# Side-chain replacements in a nanobody against a helix-turn-helix domain protein

The site on this helix-turn-helix domain protein mixes aliphatic side chains with hydroxyls, charges and exposed backbone. A binder must cover the nonpolar surface while compensating any polar group that it cuts off from water.

Target sequence: MFNQYQDLLNVEELCEILGIGKNVAYELLNNGEVKAFKRGRIWKIPKIAVQNYVLISSGLNQRTSYRDSNI

Starting nanobody (VHH): QVQLVESGGGLVQAGGSLRLSCAASGSYSSGNPMGWYRQAPGKQRELVAVITAGGLPFYADSVEGRSTISSDNAKNTVYLQLSSLKPEDTAVYYCNALVRENRDSLELYVYWGQGTQVTVSS

The two are predicted to dock like this:
């Protein structure tokens, strides 16, 4: 399913993947909708966090489904 | 408003291949993630594949190695190529899109197609 290595994206790559501007990308990172971490001042974003964002936004995540009950 | 129309479903023999198409129209512009999901009778809808705006594909384990998702942004269309089909792949296949009005919009809208039936027979 995923690469065996931790492929870490930066904010500009997140923008390109989701088709969003930097203001939206930072909002998603700061509010935790895209699960990521900082190394120094730089966001590092696992590819799986992007997949999980898409699944949760689509109402499909079996582990914690609070948003599913609202759809 | 955005409309998604799936096509390419049908009856296919086990071991065969099928290409599904999902065309977006209405107030849609390219650059949004789109995905394929499926639902067999009596089961929950499950992920098959997603392609992001930048072309990054994600696949469910059940279809990894047997599927390819791709996009044609000029046509606002996403394709799912399925191969080595099994009777267990029988389901209604749904397309979705996660749409923002523009790159600076925080609000996210999710649109679903009405589905296309895939039936795999032995």
């Amino acid at each position: 399913m995923f690469n065996q290595y931790q492929d870490l994206l930066n904010v500009e790559e997140l923008c390109e993947i989701l088709g969003i501007g930097k203001n939206v990308a930072y909002e998603l990172l700061n509010n935790g909708e895209v699960k990521a971490f900082k190394r120094g001042r730089i966001w590092k974003i696992p590819k799986i966090a992007v997949q999980n964002y898409v699944l949760i936004s689509s109402g499909l995540n079996q582990r914690t489904s609070y948003r599913d009950s609202n759809i | 408003q955005v409309q998604l129309v799936e096509s390419g479903g049908g009856l296919v023999q086990a071991g065969g291949s099928l290409r599904l198409s999902c065309a977006a129209s209405g107030s849609y512009s390219s650059g949004n993630p789109m995905g394929w999901y499926r639902q067999a009778p009596g089961k929950q809808r499950e992920l098959v594949a997603v392609i992001t705006a930048g072309g990054l594909p994600f696949y469910a384990d059940s279809v990894e190695g047997r599927s390819t998702i791709s996009s044609d942004n000029a046509k606002n269309t996403v394709y799912l190529q399925l191969s080595s089909l099994k009777p267990e792949d029988t389901a209604v296949y749904y397309c979705n899109a996660l749409v923002r009005e523009n790159r600076d919009s925080l609000e996210l809208y999710v649109y679903w197609g009405q589905g296309t039936q895939v039936t795999v027979s032995s």

Every structure and binding outcome here comes from prediction, not measurement. Numbering is sequential along each chain rather than by an antibody scheme, and residues belong to the binder unless labelled as the target's.

Initially, CDR2 lies against target E16, I17 and L18, CDR3 reaches from target I20 to S58, and framework residues meet target L55, S58 and L60. Each variant is made from and compared with the parent, the best design so far.

## 1. L56->M/L98->G

L56 in CDR2 rests on target I17, and L98 in CDR3 on target V54. The double replacement reduces predicted affinity, and the parent stands. M56 still meets target I17, but G98 has no stable contact and the binder shifts. Lost nonpolar bulk at position 98 is a plausible cause, although the replacements are not separated.

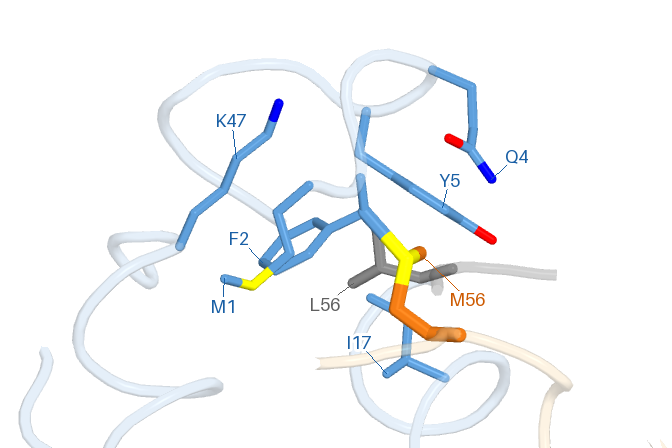
L56->M near target F2, Y5 and I17, with the old side chain gray, the new one orange and target residues blue. These views use one predicted model apiece and draw its polar contacts as dashes; the text goes by what most predictions agree on, which may be fewer bonds.

## 2. G54->P

G54 in CDR2 shares a backbone hydrogen bond with target E16. When proline is introduced, predicted binding improves, and this variant becomes the parent. P54 trades that bond for packing against target E16 and I17. Its ring probably adds buried surface while stiffening the loop.

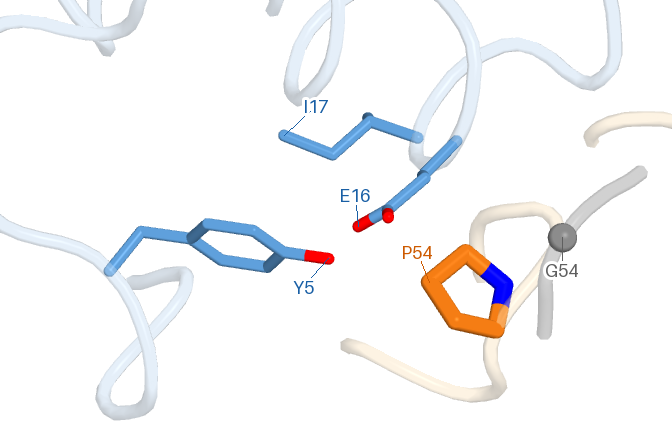
G54->P with target Y5, E16 and I17.

## 3. P57->E

P57 in CDR2 grazes target M1 and F2. Calculations indicate that glutamate is about neutral toward complex formation, so it is not retained. E57 finds no lasting partner, while P54 gains contact with target Y5 and F58 with target V50. Position 57 appears peripheral in this parent.

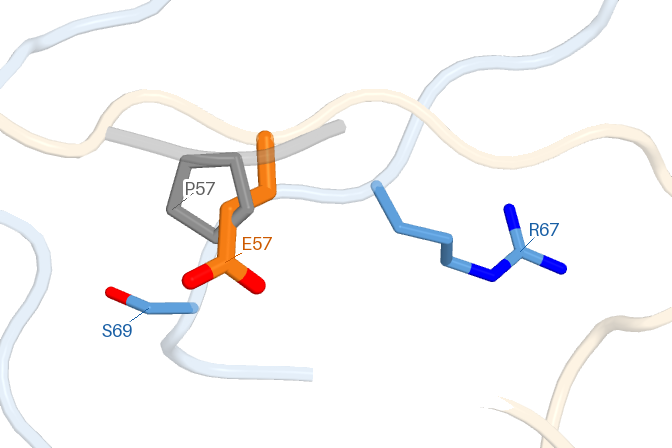
P57->E with target R67 and S69.

## 4. L98->Q

L98 lies against target V54 and S57. With glutamine, the predicted interface is far worse than the parent's, and leucine stays. Q98 hydrogen-bonds to the backbone of target V54 and contacts target S57 and S58, but N96 loses its bond to target S58. The new bond probably cannot repay the cost of burying an amide.

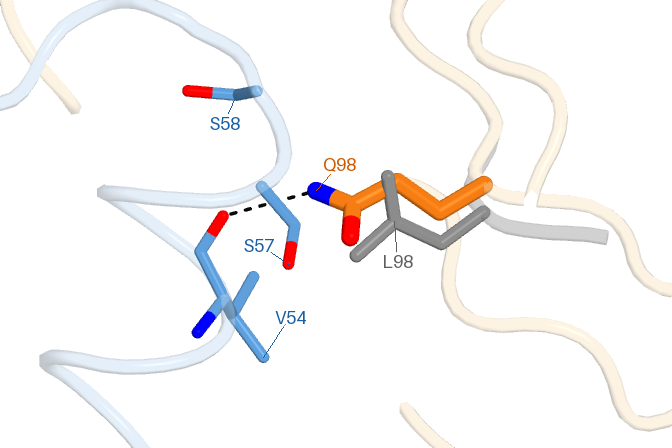
L98->Q with target V54, S57 and S58.

## 5. F58->L

F58 in CDR2 contacts target M1, F2, Q51 and V54. For this binder, leucine is predicted to be roughly binding-neutral, and the parent is unchanged. L58 meets target I17, K47, V50 and Q51, and E64 gains a salt bridge to target K47. However, V50, T52 and A53 lose contacts, so gains and losses seem to cancel.

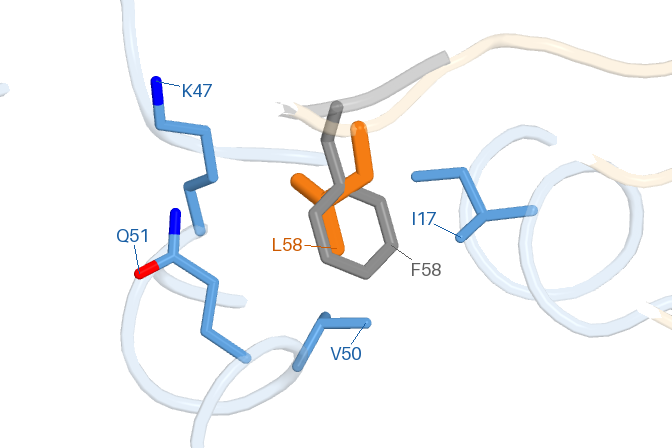
F58->L with target I17, K47, V50 and Q51, the old binder superposed on the new pose.

## 6. F58->Y

This replacement adds a hydroxyl to the ring that touches target M1, F2, Q51 and V54. As a result, predicted affinity decreases, and the variant is dropped. Y58 holds no steady contact, and V50 parts from target V54. The hydroxyl may lack a partner in these largely nonpolar surroundings.

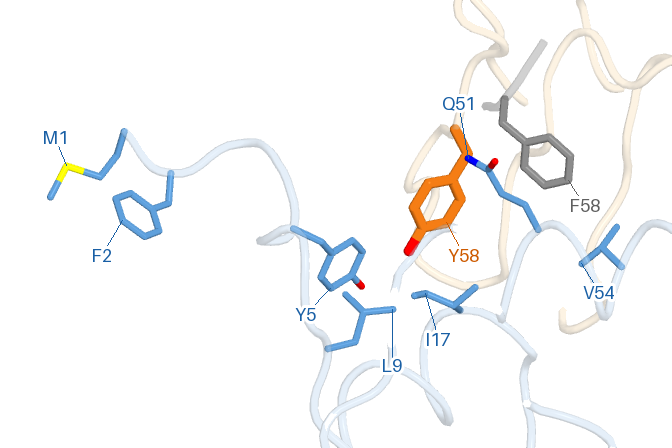
F58->Y near target M1, F2, Q51 and V54.

## 7. G31->I/P54->G

G31 in CDR1 brushes target L18 and G19, while P54 sits against target E16 and I17. The pair greatly reduces predicted affinity and is discarded. No reliable bound arrangement emerges. Since G54 merely restores the starting residue, I31 probably causes that disruption, perhaps by crowding the loop.

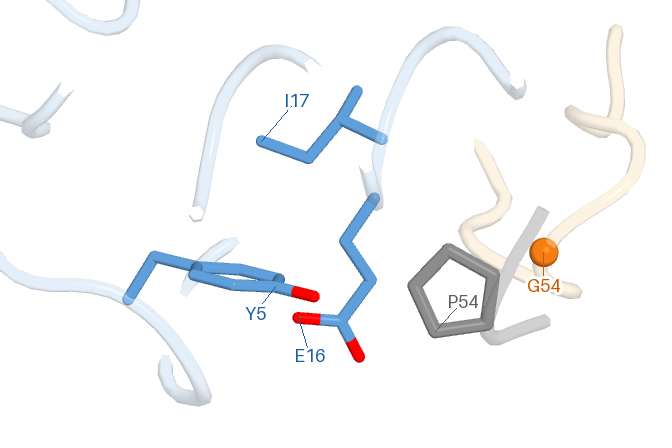
P54->G with target Y5, E16 and I17.

## 8. L108->R/V110->Y

In CDR3, L108 lightly touches target Y53 and S57, and V110 skims target S57. When both replacements are introduced, modelled binding is much weaker, and neither is kept. R108 forms a salt bridge with target E33 and a hydrogen bond with target Y53, while Y110 engages target G59 and Q62. Yet the binder moves, separating N96 from target S58 and L98 from target V54. The new peripheral contacts apparently cost more valuable central ones.

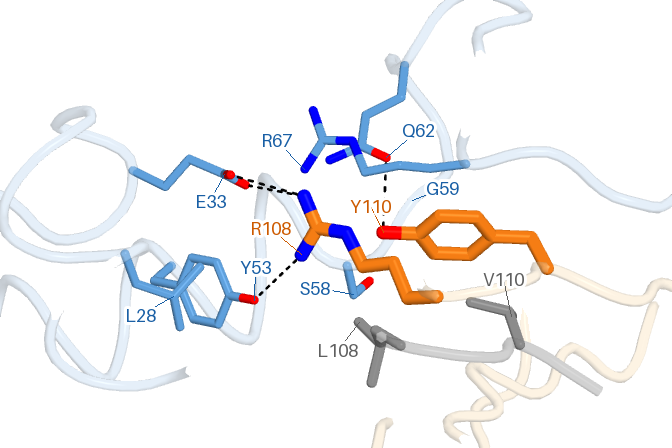
L108->R/V110->Y near target E33, Y53, G59 and Q62.

## 9. F58->R

Arginine replaces the phenyl side chain lying against target M1, F2, Q51 and V54. Calculations indicate that this strongly disfavors complex formation, so the parent remains. The binder cannot be placed with confidence, leaving its contacts unknown. A charge is probably costly to bury on this patch.

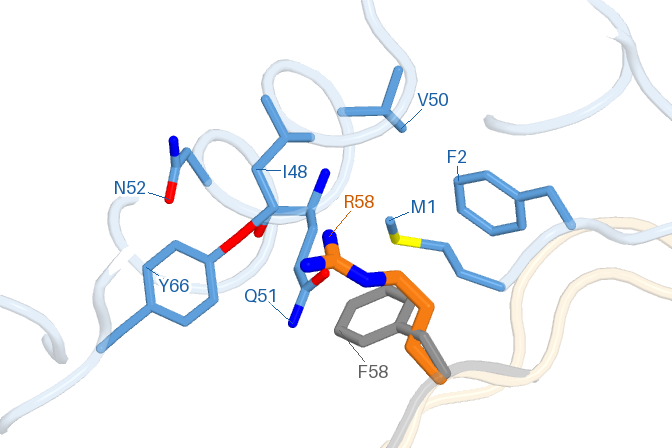
F58->R near target F2, V50 and Q51, the variant superposed on the parent's pose.

## 10. F58->L/L108->V

F58 covers target M1, F2, Q51 and V54, while L108 only grazes target Y53 and S57. The predicted interface is better than the parent's, and both replacements are carried forward. L58 again meets target I17, K47, V50 and Q51. T52 now hydrogen-bonds to the backbone of target I17 as A53 loses its bond there, and R45 reaches target L60. Because F58->L alone is neutral, V108 seems to tip the balance, though its equally faint contacts do not explain how.

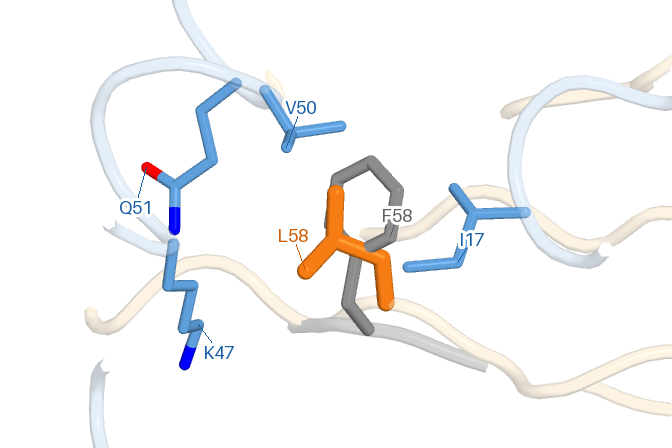
F58->L with target I17, K47, V50 and Q51, the old binder superposed on the new pose.

## 11. S105->G

S105 in CDR3 makes slight contact with target V24. For this binder, glycine hinders predicted binding and is not adopted. The slight contact persists, but T52 and R103 lose hydrogen bonds to the backbone of target I17 and G21, respectively. A more flexible loop may be responsible.

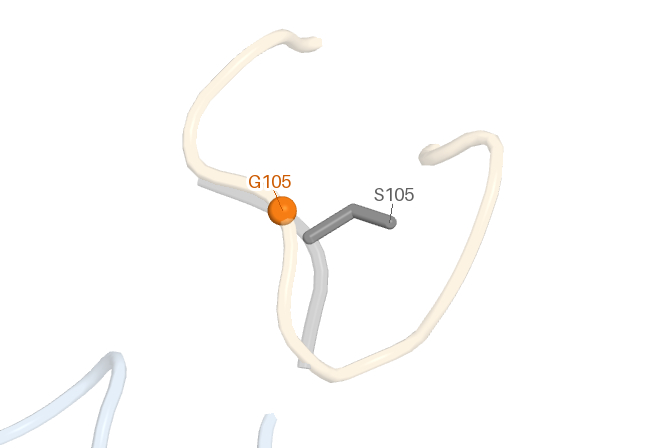
S105->G, with no target residue near enough to draw.

## 12. G31->L/L98->S

G31 skims target G19, and L98 presses on target V54 and S57. As a result of these replacements, computed affinity falls sharply, and the parent stands. L31 has no stable partner, and S98 scarcely reaches target S57 and S58. The binder shifts, with P33 moving from target L18 to target V54. Added bulk at 31, lost bulk at 98, or both could be the cause.

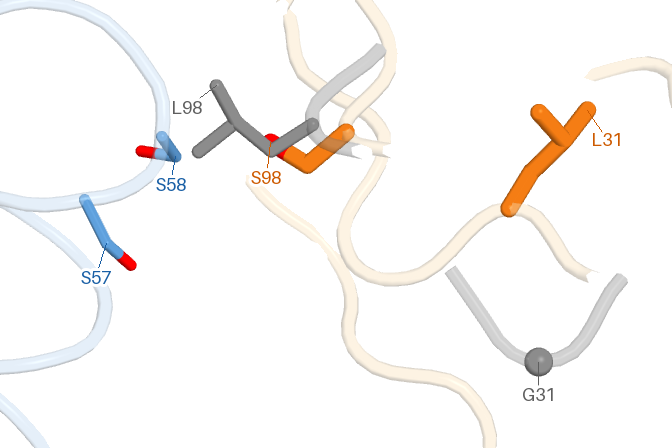
G31->L/L98->S with target S57 and S58, the old binder superposed on the new pose.

## 13. P33->I/L98->H

P33 in CDR1 rests on target L18, and L98 on target V54 and S57. The combination greatly reduces predicted affinity and is set aside. In a shifted complex, I33 meets target V54, H98 lies against target S57 and S58, and N96 loses its bond to target S58. Histidine may be a poor substitute for an aliphatic group, but its effect is not isolated.

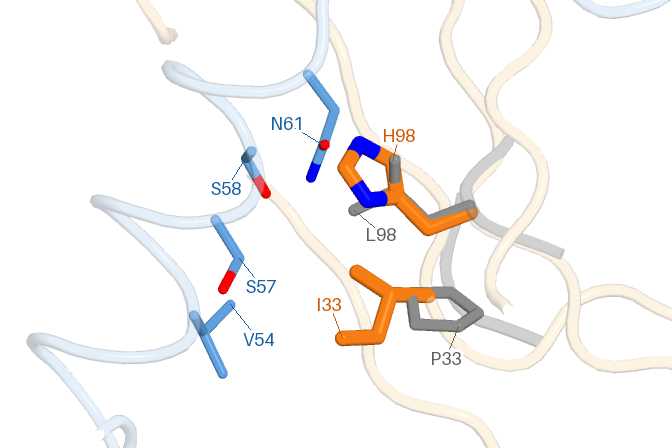
P33->I/L98->H near target V54, S57 and S58, the old binder superposed on the new pose.

## 14. L98->N

An amide of similar size replaces the leucine on target V54 and S57. When it is introduced, predicted binding weakens greatly, so L98 remains. N98 hydrogen-bonds to target S58, but leucine's packing disappears, as does the bond from N96 to that serine. Size without hydrophobicity appears insufficient.

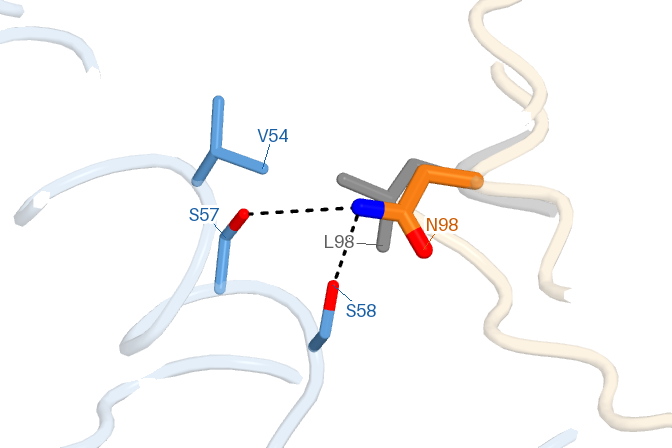
L98->N with target V54, S57 and S58.

## 15. R100->Y

R100 in CDR3 lies along target I20 and hydrogen-bonds to target Y53. Calculations indicate that tyrosine disfavors complex formation, and arginine is kept. Y100 contacts target L18 and I20 and bonds to the former's backbone. The link to target Y53 is gone, however, and L98 leaves target V54, suggesting that the rigid ring disturbs neighboring packing.

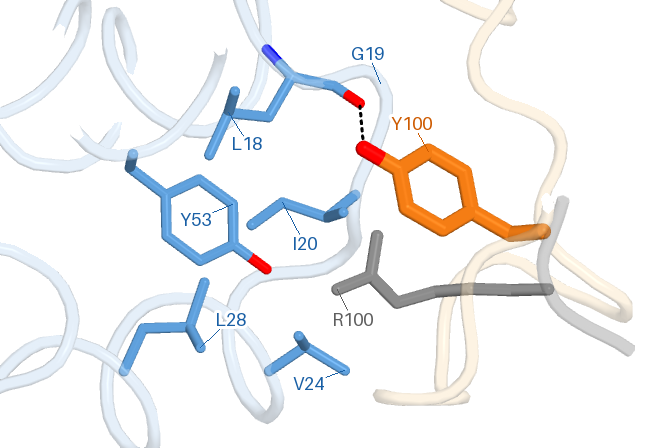
R100->Y near target L18, I20 and Y53.

## 16. L98->T

Threonine takes the place of the leucine contacting target V54 and S57. The predicted interface is far worse than that of the parent, which is retained. No dependable bound geometry is found. A short, polar, β-branched side chain presumably cannot cover the target's valine as leucine does.

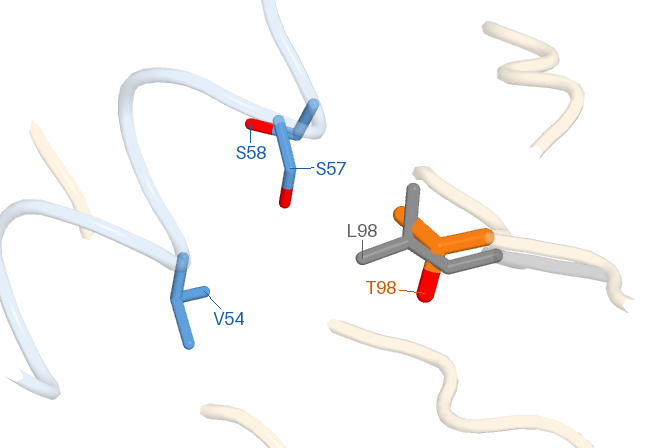
L98->T with target V54, S57 and S58.

## 17. S29->F/V110->T

S29 in CDR1 has no persistent target contact, while V110 now sits against target S58. For this binder, the pair severely hinders predicted binding and is dropped. F29 stays unengaged, and T110 keeps its packing while adding a hydrogen bond to the backbone of target S57. These contacts do not explain the loss, and neither replacement can be singled out.

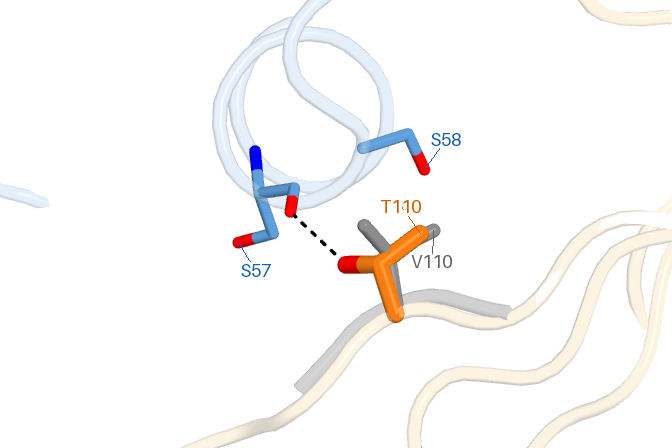
V110->T with target S57 and S58.

## 18. N32->Y

N32 in CDR1 makes no steady contact with the target. With tyrosine in its place, predicted affinity increases, and this variant becomes the parent. Y32 also lacks a partner, but L56 moves from target E13 and I17 to target N3 and Q4, and its backbone hydrogen-bonds to target Y5. The benefit seems indirect, possibly arising from loop conformation.

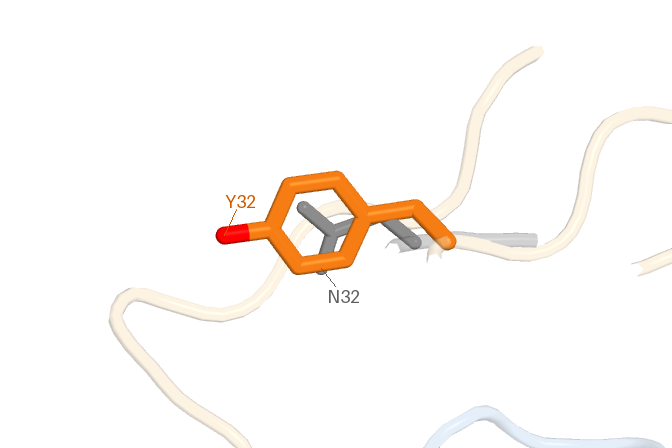
N32->Y, with no target residue near enough to draw.

## 19. G31->T

G31 lies just within reach of target G19. The threonine replacement reduces predicted affinity and is not kept. T31 touches the same residue lightly, but L56 loses its contacts with target N3, Q4 and Y5. Glycine may permit a loop shape that larger residues resist, consistent with variants 7 and 12.

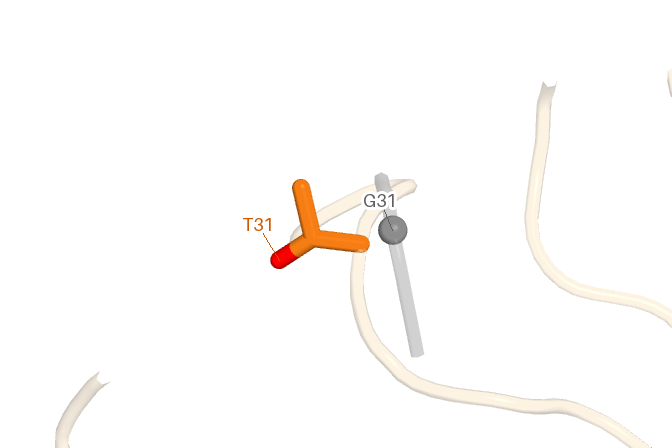
G31->T, with no target residue near enough to draw.

## The final design and what the target favors

The best design carries N32->Y/G54->P/F58->L/L108->V. Its interface is modelled with confidence, and its predicted binding is far better than that of the starting nanobody.

Final sequence: QVQLVESGGGLVQAGGSLRLSCAASGSYSSGYPMGWYRQAPGKQRELVAVITAPGLPLYADSVEGRSTISSDNAKNTVYLQLSSLKPEDTAVYYCNALVRENRDSLEVYVYWGQGTQVTVSS

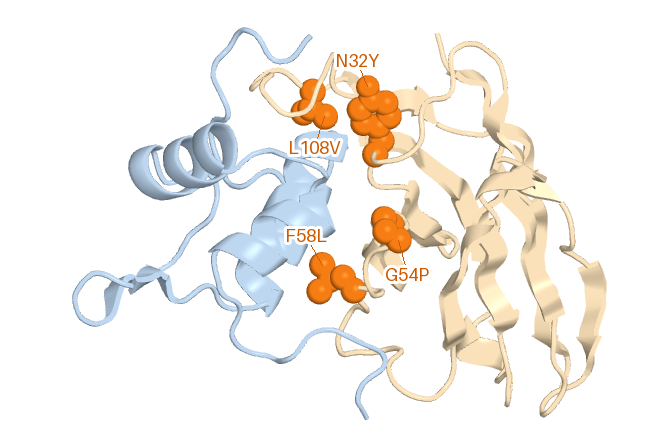
The final complex, with the target pale blue, the binder pale orange and side chains that differ from the start as orange spheres.

The predictions most clearly favor leucine at 98, covering target V54 beside the hydrogen bonds from Y37 and N96 to target S58. They also favor proline at 54, an uncharged, hydroxyl-free hydrophobe such as leucine or phenylalanine at 58, and arginine at 100 to span target I20 and Y53. R103 adds hydrogen bonds to the target's loop backbone, while framework residues cover target L55 and L60.

Where direct contact is faint or absent, the predictions prefer G31, Y32, S105 and, alongside L58, V108, perhaps because these shape the loops. They disfavor polar residues at 98, tyrosine or arginine at 58, added bulk at 31, and new polar contacts gained at the expense of the packing and hydrogen bonds around target V54 and S58.